# Mutating an antibody Fv against ThiS

The target was the bacterial sulfur carrier protein ThiS.

Target sequence: MQIVVNAEQLQLEKEMTLEAFIREKGINPLTIAIEYNYTIVKKEVWSTITLCEGDNLEIVTFVGGGK

Starting Fv, numbered sequentially along each chain: VH: QVQLPESGPRLVKPSETLSLTCSVSGESIETTLATWTWIRQHPGKGLEWIGNINIIEQTYYSPSLKTRLTISIDTSKNQFYLRLNSATAADTAVYYCARILVGKEGYKAVPLGMDVWGQGTTVTVSS VL: DIVMTQSPLSLPVTPGEPASISCRSSQSLLDSKGNNYLDWYLQKPGQSPQLLIYLASNRASGVPDRFSGSGSGTYFTLKISRVEAEDVGVYYCMQSFELPYTFGQGTKVEIK

A model of the two together, with the target as the first chain:
């Protein structure tokens, strides 16, 4: 199935939760904010969100500056 | 339509805590992908960055103020705050809050400028 | 800390005259994607600062096209093609490449 992550299409081989997706990407969950289908979703609910065909994710890591 | 009025006491006694509130209207802090910031300007001087807070409550402080500084956010009130402990006359300034828009570079949030500013509030630290 | 140095610090102008302000940084503000983390702000007399230019060359919303920014790395320029009376005030560059964010000293633009 296909989802969009930060404006780029991505193929997923299996159905997975948002929490599992973030873990698979190796991203520190404490450093990011996520918009799931244009709504900011808190880390506490990521395990309850199952990614579906056509879902849109915006993942943002805060680092303070442009460096 | 986004507005960032600052509020708080205009006079602070030395050694007391300088406390300011930035009230955000026209958008929700909870749903806005931005960084919220405090800037000050000493009399007759230029602008000085004080610190930032983002929606995941990460804070970044100017090294010169870090030991006395706390910035916090309350999304339910749509406000963010500045507390500067042990105030001295050197803390007399106009204090501004501002919004920093962020852009995305891959997964990284990058600053796109302080595009909305409050009107500023003058704080005098004096006996 | 990245030091931002503006030139000139005072700039008397006649309305209709072009103006140019430069800003130098003690380190490059350029990232690997080609973005320069340099903003320009104007503080009109008695007002809060307002954003003019971000990422060195992008005009902020509502900023007249007589304002333009250019430069890369360590040297940046703000130009006003024809100064208007409402353009008086103090102009600041600021780097957001790394913390702490730092401003230039300001350039006071005033009618001669």
């Amino acid at each position: 199935m296909q989802i969009v992550v930060n404006a780029e299409q991505l193929q997923l081989e299996k159905e997975m939760t948002l929490e599992a997706f973030i873990r698979e990407k190796g991203i520190n969950p404490l450093t990011i904010a996520i918009e799931y289908n244009y709504t900011i979703v808190k880390k506490e609910v990521w395990s309850t969100i199952t990614l579906c065909e056509g879902d849109n994710l915006e993942i943002v890591t805060f680092v303070g500056g442009g460096k | 339509q986004v507005q960032l009025p600052e509020s708080g006491p205009r006079l602070v006694k030395p050694s007391e805590t300088l406390s300011l509130t930035c009230s955000v209207s026209g958008e929700s802090i909870e749903t806005t992908l931005a960084t919220w910031t405090w800037i000050r300007q000493h009399p007759g001087k230029g602008l000085e960055w004080i610190g930032n807070i983002n929606i995941i409550e990460q804070t970044y402080y100017s090294p010169s103020l870090k030991t006395r500084l706390t910035i916090s956010i309350d999304t339910s009130k749509n406000q963010f705050y500045l507390r500067l402990n042990s105030a001295t006359a050197a803390d007399t300034a106009v204090y501004y809050c501002a919004r920093i828009l962020v852009g995305k570079e891959g997964y990284k949030a990058v600053p796109l400028g302080m595009d909305v500013w409050g009107q500023g509030t003058t704080v005098t630290v004096s006996s | 800390d990245i030091v931002m140095t503006q030139s000139p610090l005072s700039l008397p102008v006649t309305p209709g005259e072009p103006a140019s302000i430069s800003c130098r940084s003690s380190q490059s503000l350029l990232d690997s994607k080609g973005n320069n983390y340099l903003d320009w702000y104007l503080q009109k007399p008695g007002q809060s600062p307002q954003l003019l230019i971000y990422l060195a060359s992008n005009r902020a919303s509502g900023v007249p096209d007589r304002f333009s920014g250019s430069g890369s790395g360590t040297y940046f320029t703000l130009k006003i093609s024809r100064v208007e009376a409402e353009d008086v005030g103090v102009y600041y560059c600021m780097q957001s490449f790394e913390l702490p964010y730092t401003f230039g000293q300001g350039t006071k633009v005033e009618i001669k």

All structures and outcomes described here are model predictions, not experimental results.

## Step 1: Light-chain S96G

Light-chain S96G was expected to leave affinity intact. Ser96, in CDR-L3, hydrogen-bonded to target Gly66 backbone to backbone, and glycine kept that bond, suggesting that the side chain was dispensable. The starting design remained the current lead.

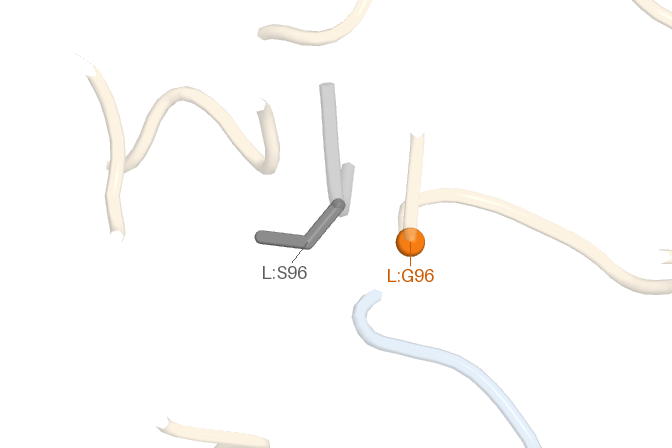
Light-chain S96G, with no target residue near enough to draw; close-ups show old side chains in gray, new ones in orange and target residues in blue. In every panel, a dashed line is a polar contact in that particular model; the text goes by what most predictions agree on, which may be fewer bonds.

## Step 2: Heavy-chain A109T

For heavy-chain A109T, predicted binding improved. Ala109, in CDR-H3, paired with the backbone of target Thr61 and lay against Phe62. Threonine kept both contacts, reached target Val60 and added a hydrogen bond to the Thr61 backbone. Its branched side chain probably covered this strand better. The variant became the current lead.

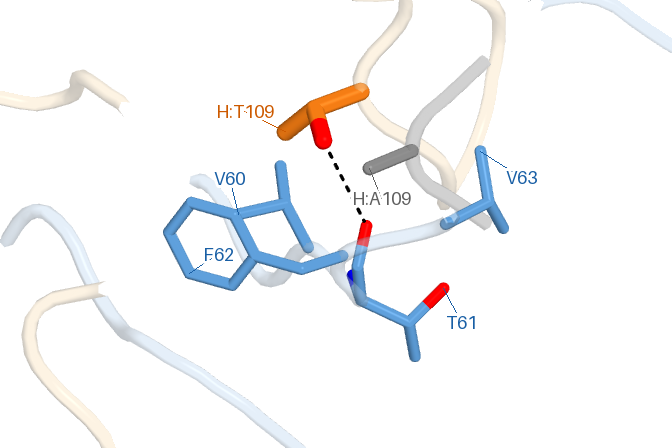
Heavy-chain A109T with target Val60, Thr61, Phe62 and Val63.

## Step 3: Heavy-chain Y60I

Bearing heavy-chain Y60I, the binder was predicted to bind about as strongly as the current lead. Tyr60, in CDR-H2, rested on target Gly64, which isoleucine only grazed. The ring's contact apparently mattered little, and the mutation was dropped.

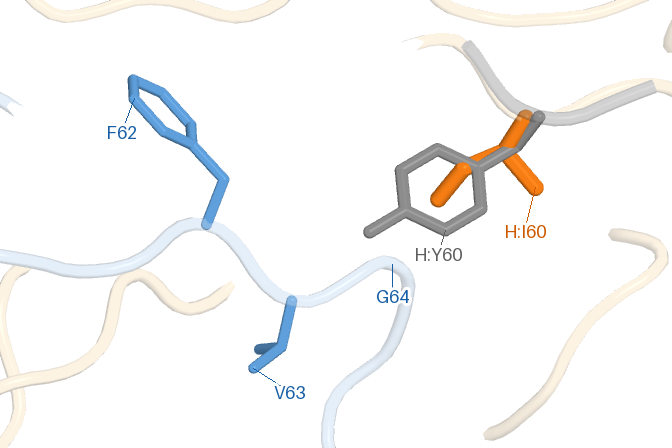
Heavy-chain Y60I with target Phe62, Val63 and Gly64.

## Step 4: Heavy-chain Y107W

All told, the heavy-chain Y107W variant bound no differently in the model. Tyr107, in CDR-H3, touched target Asn6 and hydrogen-bonded through its backbone to Thr61. Tryptophan preserved these contacts and extended to target Ile27 and Ile59, but the extra hydrophobic surface brought no evident benefit. Tyrosine stayed.

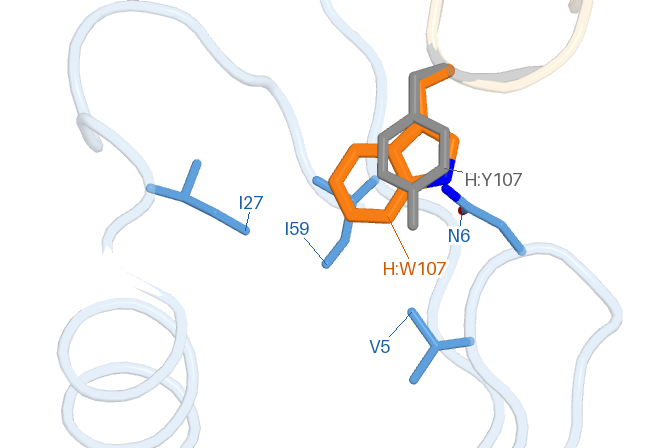
Heavy-chain Y107W with target Val5, Asn6, Ile27 and Ile59.

## Step 5: Light-chain Y101P

Swapped into the current lead, light-chain Y101P impaired predicted binding. Tyr101, in CDR-L3, lay against target Gly64 and hydrogen-bonded to its backbone, whereas proline made no lasting contact. Losing both ring and hydroxyl probably loosened the hold on the target's glycine-rich tail. The mutation was discarded.

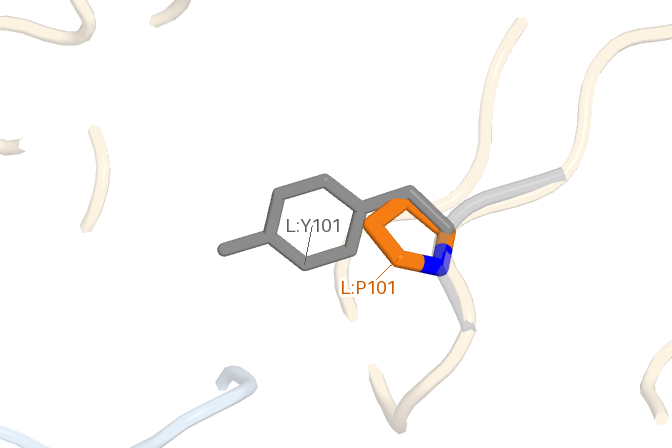
Light-chain Y101P, with the old binder overlaid on the new pose and no target residue near enough to draw.

## Step 6: Heavy-chain I55F

The computed effect of heavy-chain I55F on binding was unfavorable. Ile55, in CDR-H2, sat against target Ile40 and Phe62. Phenylalanine also reached target Ala33, but heavy-chain Leu33 lost target Ile40 and heavy-chain Ile56 lost target Thr31. The ring may have crowded its neighbors, and isoleucine was retained.

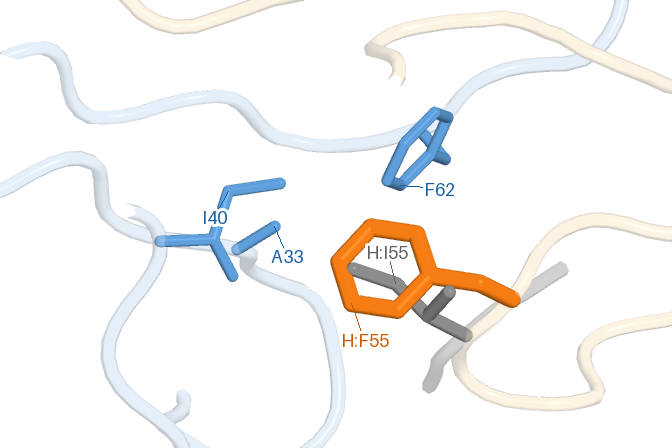
Heavy-chain I55F with target Ala33, Ile40 and Phe62.

## Step 7: Light-chain F97W

Light-chain F97W was expected to leave affinity essentially as it was. In CDR-L3, both residues covered target Gly66 and Lys67 and formed backbone hydrogen bonds with them. Either aromatic ring seemed adequate, and the current lead stood.

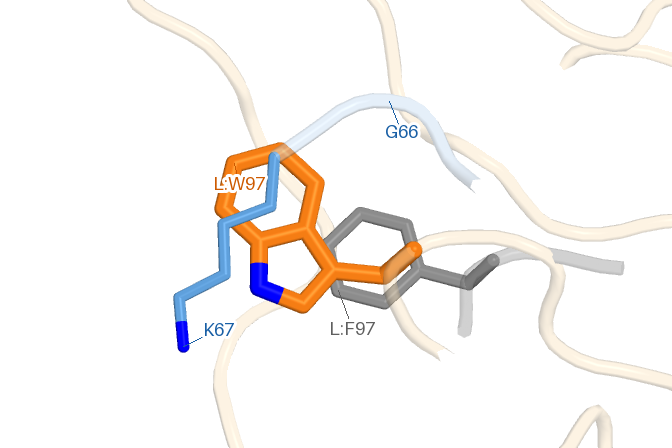
Light-chain F97W with target Gly66 and Lys67.

## Step 8: Heavy-chain T109F

With heavy-chain T109F, predicted binding weakened. Phenylalanine still contacted target Val60 and Phe62 and made backbone bonds to Thr61 and now Val63. However, threonine's additional bond to target Thr61 disappeared, as did one from heavy-chain Tyr107. The ring was probably too bulky so near the strand, and threonine stayed.

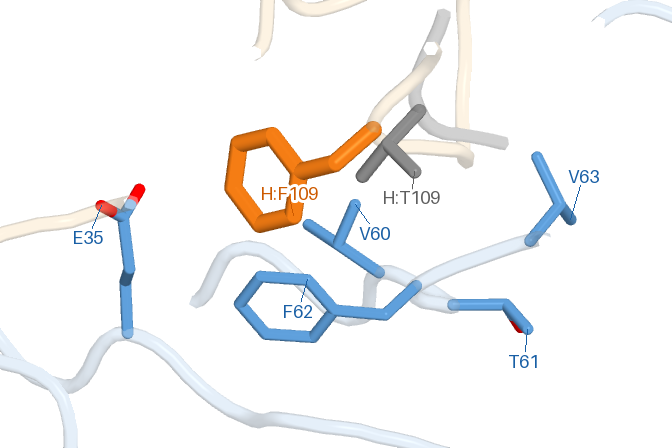
Heavy-chain T109F with target Glu35, Val60, Thr61, Phe62 and Val63.

## Step 9: Heavy-chain Y107G + light-chain Y37W

Bearing heavy-chain Y107G + light-chain Y37W, the binder was predicted to bind more strongly. Gly107 gave up tyrosine's contact with target Asn6 but kept the backbone bonds to Thr61. Trp37, in CDR-L1, lay against target Gly66 as tyrosine had, and heavy-chain Thr109 gained a hydrogen bond to the backbone of target Val63. Neither mutation could be credited alone, and both entered the current lead.

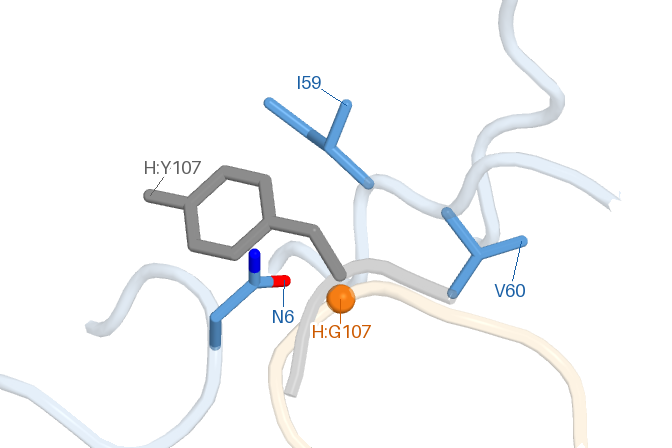
Heavy-chain Y107G with target Asn6, Ile59 and Val60.

## Step 10: Heavy-chain Y60F + T109R

All told, the heavy-chain Y60F + T109R variant bound far more weakly in the model. Phe60 settled against target Val63 and Gly64, which tyrosine had by now only brushed. Arg109 formed a salt bridge with target Glu35 and touched Val60, but lost threonine's contacts with Thr61, Phe62 and Val63. The pose shifted, and heavy-chain Gly107 lost its backbone pairing with target Thr61. Disrupted strand pairing was a plausible cause, though neither mutation was tested alone. Both were rejected.

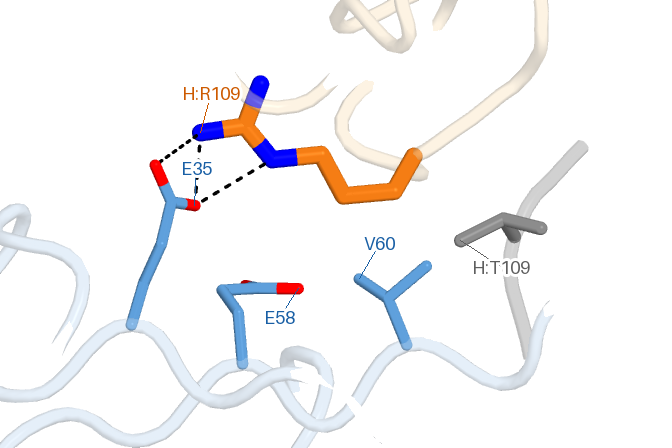
Heavy-chain T109R with target Glu35, Glu58 and Val60, the old binder overlaid on the new pose.

## Step 11: Heavy-chain L33E + light-chain F97I

Introduced into the current lead, heavy-chain L33E + light-chain F97I severely impaired predicted binding. Leu33, in CDR-H1, had contacted target Ile40 and Phe62, while Phe97 had held target Gly66 and Lys67. The variant could not be placed reliably on the target, so its contacts could not apportion the loss. Neither mutation was kept.

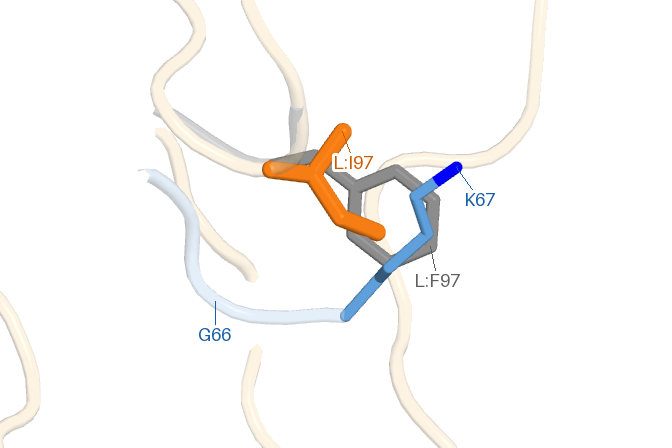
Light-chain F97I with target Gly66 and Lys67, the variant overlaid on the earlier design's pose.

## Step 12: Heavy-chain T32S

The predicted effect of heavy-chain T32S was neutral. At this CDR-H1 position, threonine and serine alike only skimmed target Ile40, so the methyl group seemed unimportant. The current lead was unchanged.

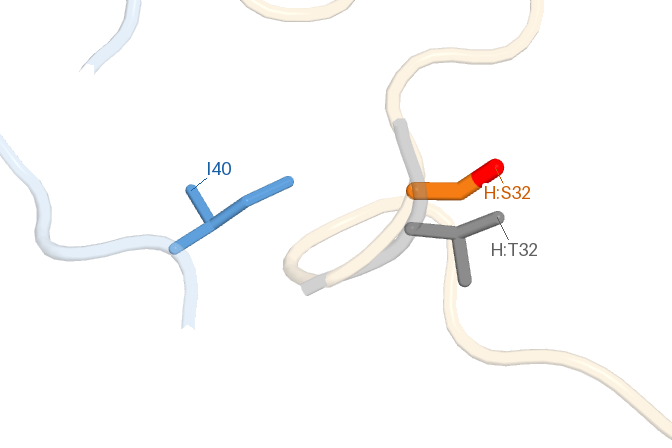
Heavy-chain T32S with target Ile40.

## Step 13: Heavy-chain L33E

Heavy-chain L33E alone was expected to lower affinity sharply. Again no reliable binding arrangement emerged. Replacing leucine with a carboxylate beside hydrophobic target Ile40 and Phe62, and near acidic Glu35, probably incurred desolvation and repulsion penalties. This mutation was enough to account for the loss in step 11, leaving the effect of light-chain F97I unknown. Leucine stayed.

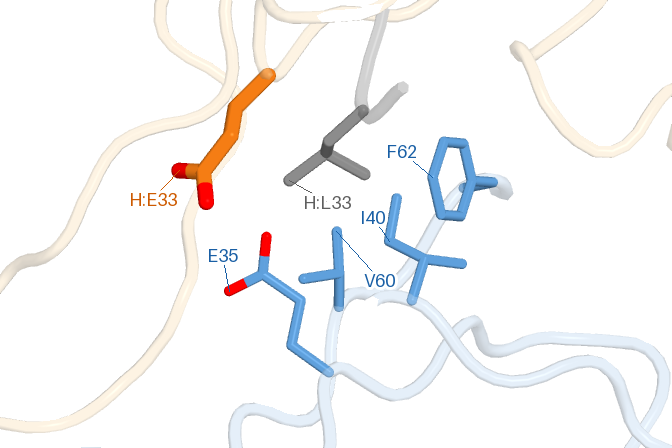
Heavy-chain L33E with target Glu35, Ile40, Val60 and Phe62.

## Step 14: Heavy-chain E30R + K104M

For heavy-chain E30R + K104M, predicted binding weakened. Glu30, in CDR-H1, had formed a salt bridge with target Lys42, whereas arginine merely grazed target Ile40. Met104, in CDR-H3, kept lysine's contact with target Val60 but lost its salt bridge to Glu35. Either missing charge pair may have contributed, and both mutations were discarded.

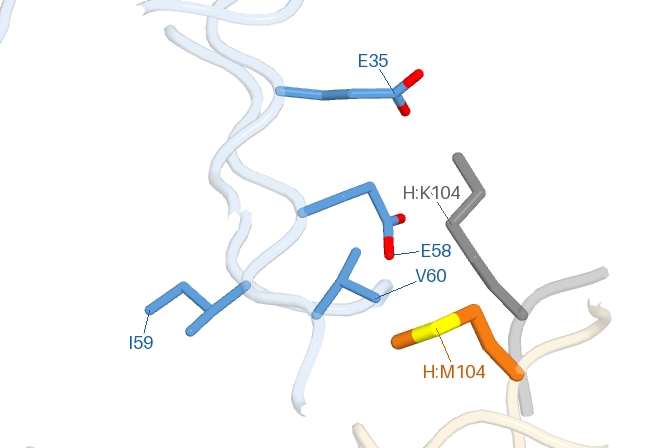
Heavy-chain K104M with target Glu35, Glu58, Ile59 and Val60.

## Step 15: Heavy-chain I55V

Bearing heavy-chain I55V, the binder was predicted to bind less strongly. Valine kept isoleucine's contact with target Phe62 but no longer reached Ile40. Since the larger phenylalanine had also fared worse, this site appeared to select for size and shape as well as hydrophobicity. Isoleucine remained.

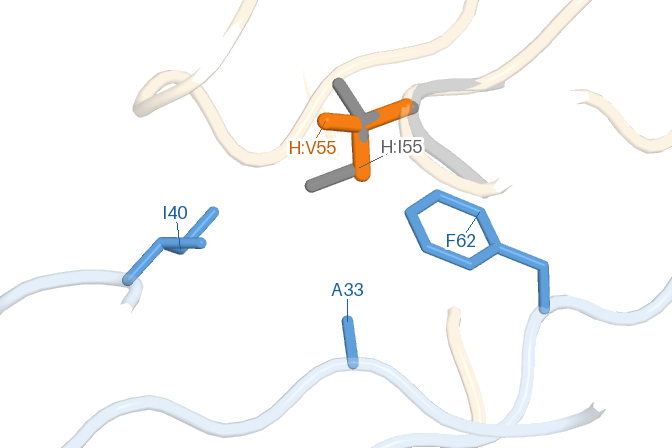
Heavy-chain I55V with target Ala33, Ile40 and Phe62.

## Step 16: Heavy-chain T109V

All told, the heavy-chain T109V variant bound more strongly in the model. Threonine had been contacting target Phe62 and hydrogen-bonding to Thr61 and Val63. Valine lay against both Val60 and Phe62 and paired with Thr61 and Val63 through its backbone. A compact, branched shape thus seemed to matter more than the hydroxyl. The variant became the current lead.

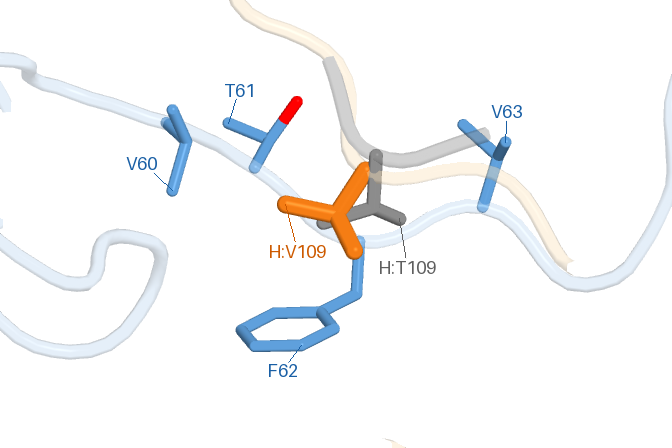
Heavy-chain T109V with target Val60, Thr61, Phe62 and Val63.

## Step 17: Heavy-chain Q58F + V109S

Swapped into the current lead, heavy-chain Q58F + V109S greatly impaired predicted binding. Phe58, in CDR-H2, contacted target Leu30 and Thr31, where glutamine had only brushed Thr31 and Phe62. Ser109 still touched target Phe62 and hydrogen-bonded to Thr61 and Val63, but lost Val60. Reduced hydrophobic cover would fit the earlier results at position 109, although Phe58 could also have been responsible. Both were dropped.

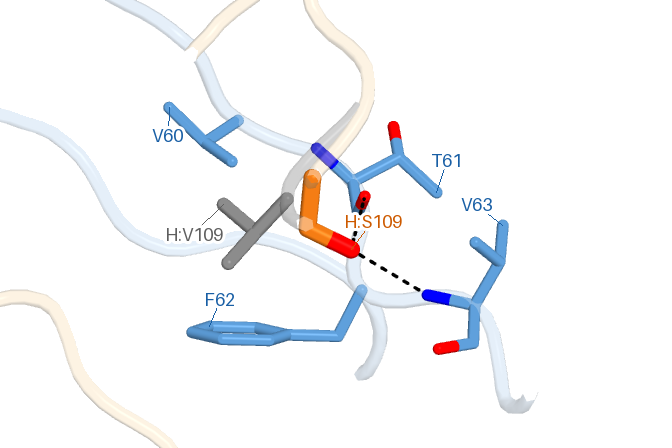
Heavy-chain V109S with target Val60, Thr61, Phe62 and Val63.

## Step 18: Heavy-chain A34F

The computed effect of heavy-chain A34F was favorable. Ala34, in CDR-H1, had only just reached target Phe62, and phenylalanine made no persistent target contact. Heavy-chain Pro111 gained target Val63, while heavy-chain Leu33 lost target Phe62. These contacts did not explain the improvement, but the mutation was carried forward.

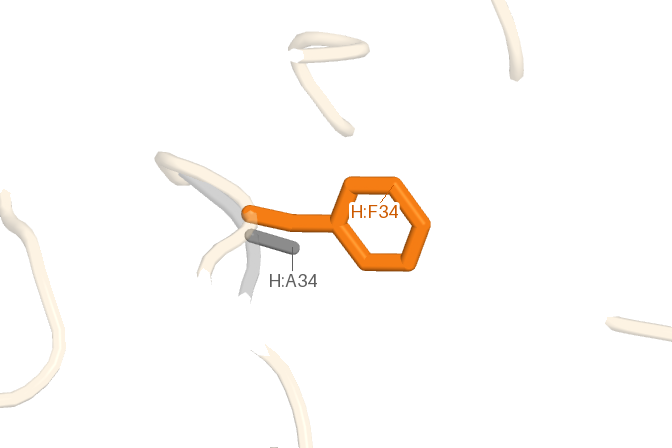
Heavy-chain A34F, with no target residue near enough to draw.

## What ThiS wants from a binder

The best design combined heavy-chain A34F + Y107G + A109V with light-chain Y37W. It was predicted to bind far better than the starting Fv, through a confidently modelled interface.

Final sequence: VH: QVQLPESGPRLVKPSETLSLTCSVSGESIETTLFTWTWIRQHPGKGLEWIGNINIIEQTYYSPSLKTRLTISIDTSKNQFYLRLNSATAADTAVYYCARILVGKEGGKVVPLGMDVWGQGTTVTVSS VL: DIVMTQSPLSLPVTPGEPASISCRSSQSLLDSKGNNWLDWYLQKPGQSPQLLIYLASNRASGVPDRFSGSGSGTYFTLKISRVEAEDVGVYYCMQSFELPYTFGQGTKVEIK

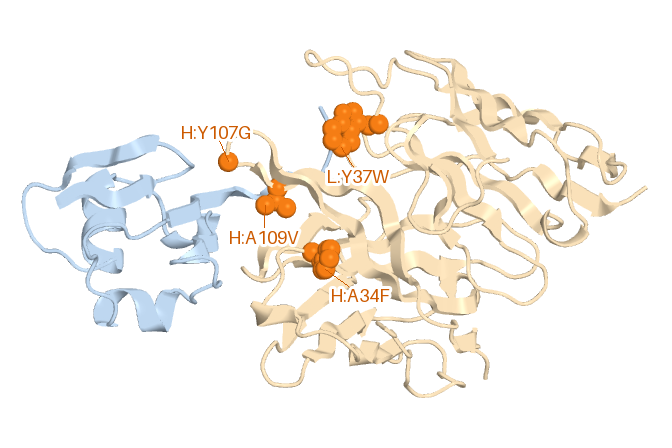
The final complex, with the target in pale blue, the binder in pale orange and side chains that differ from the start as orange spheres.

The predictions favored backbone pairing of heavy-chain positions 107 and 109 with the target strand from Val60 to Val63. Position 107 needed no side chain, while 109 did best with a compact, branched, nonpolar one. The hydrophobic patch around target Ile40 and Phe62 favored heavy-chain Leu33 and Ile55, with Ile56 alongside.

The target's tail, Gly64 to Lys67, was held by backbone hydrogen bonds and by aromatic rings at light-chain positions 37, 97 and 101. The favored designs also paired heavy-chain Glu30 with target Lys42, heavy-chain Lys104 with target Glu35 or Glu58, and light-chain Glu98 with target Lys67, though no pair was tested alone.

The predictions argued against a negative charge at heavy-chain position 33, a larger or smaller replacement for heavy-chain Ile55, a bulky ring at heavy-chain position 109, and proline in place of light-chain Tyr101.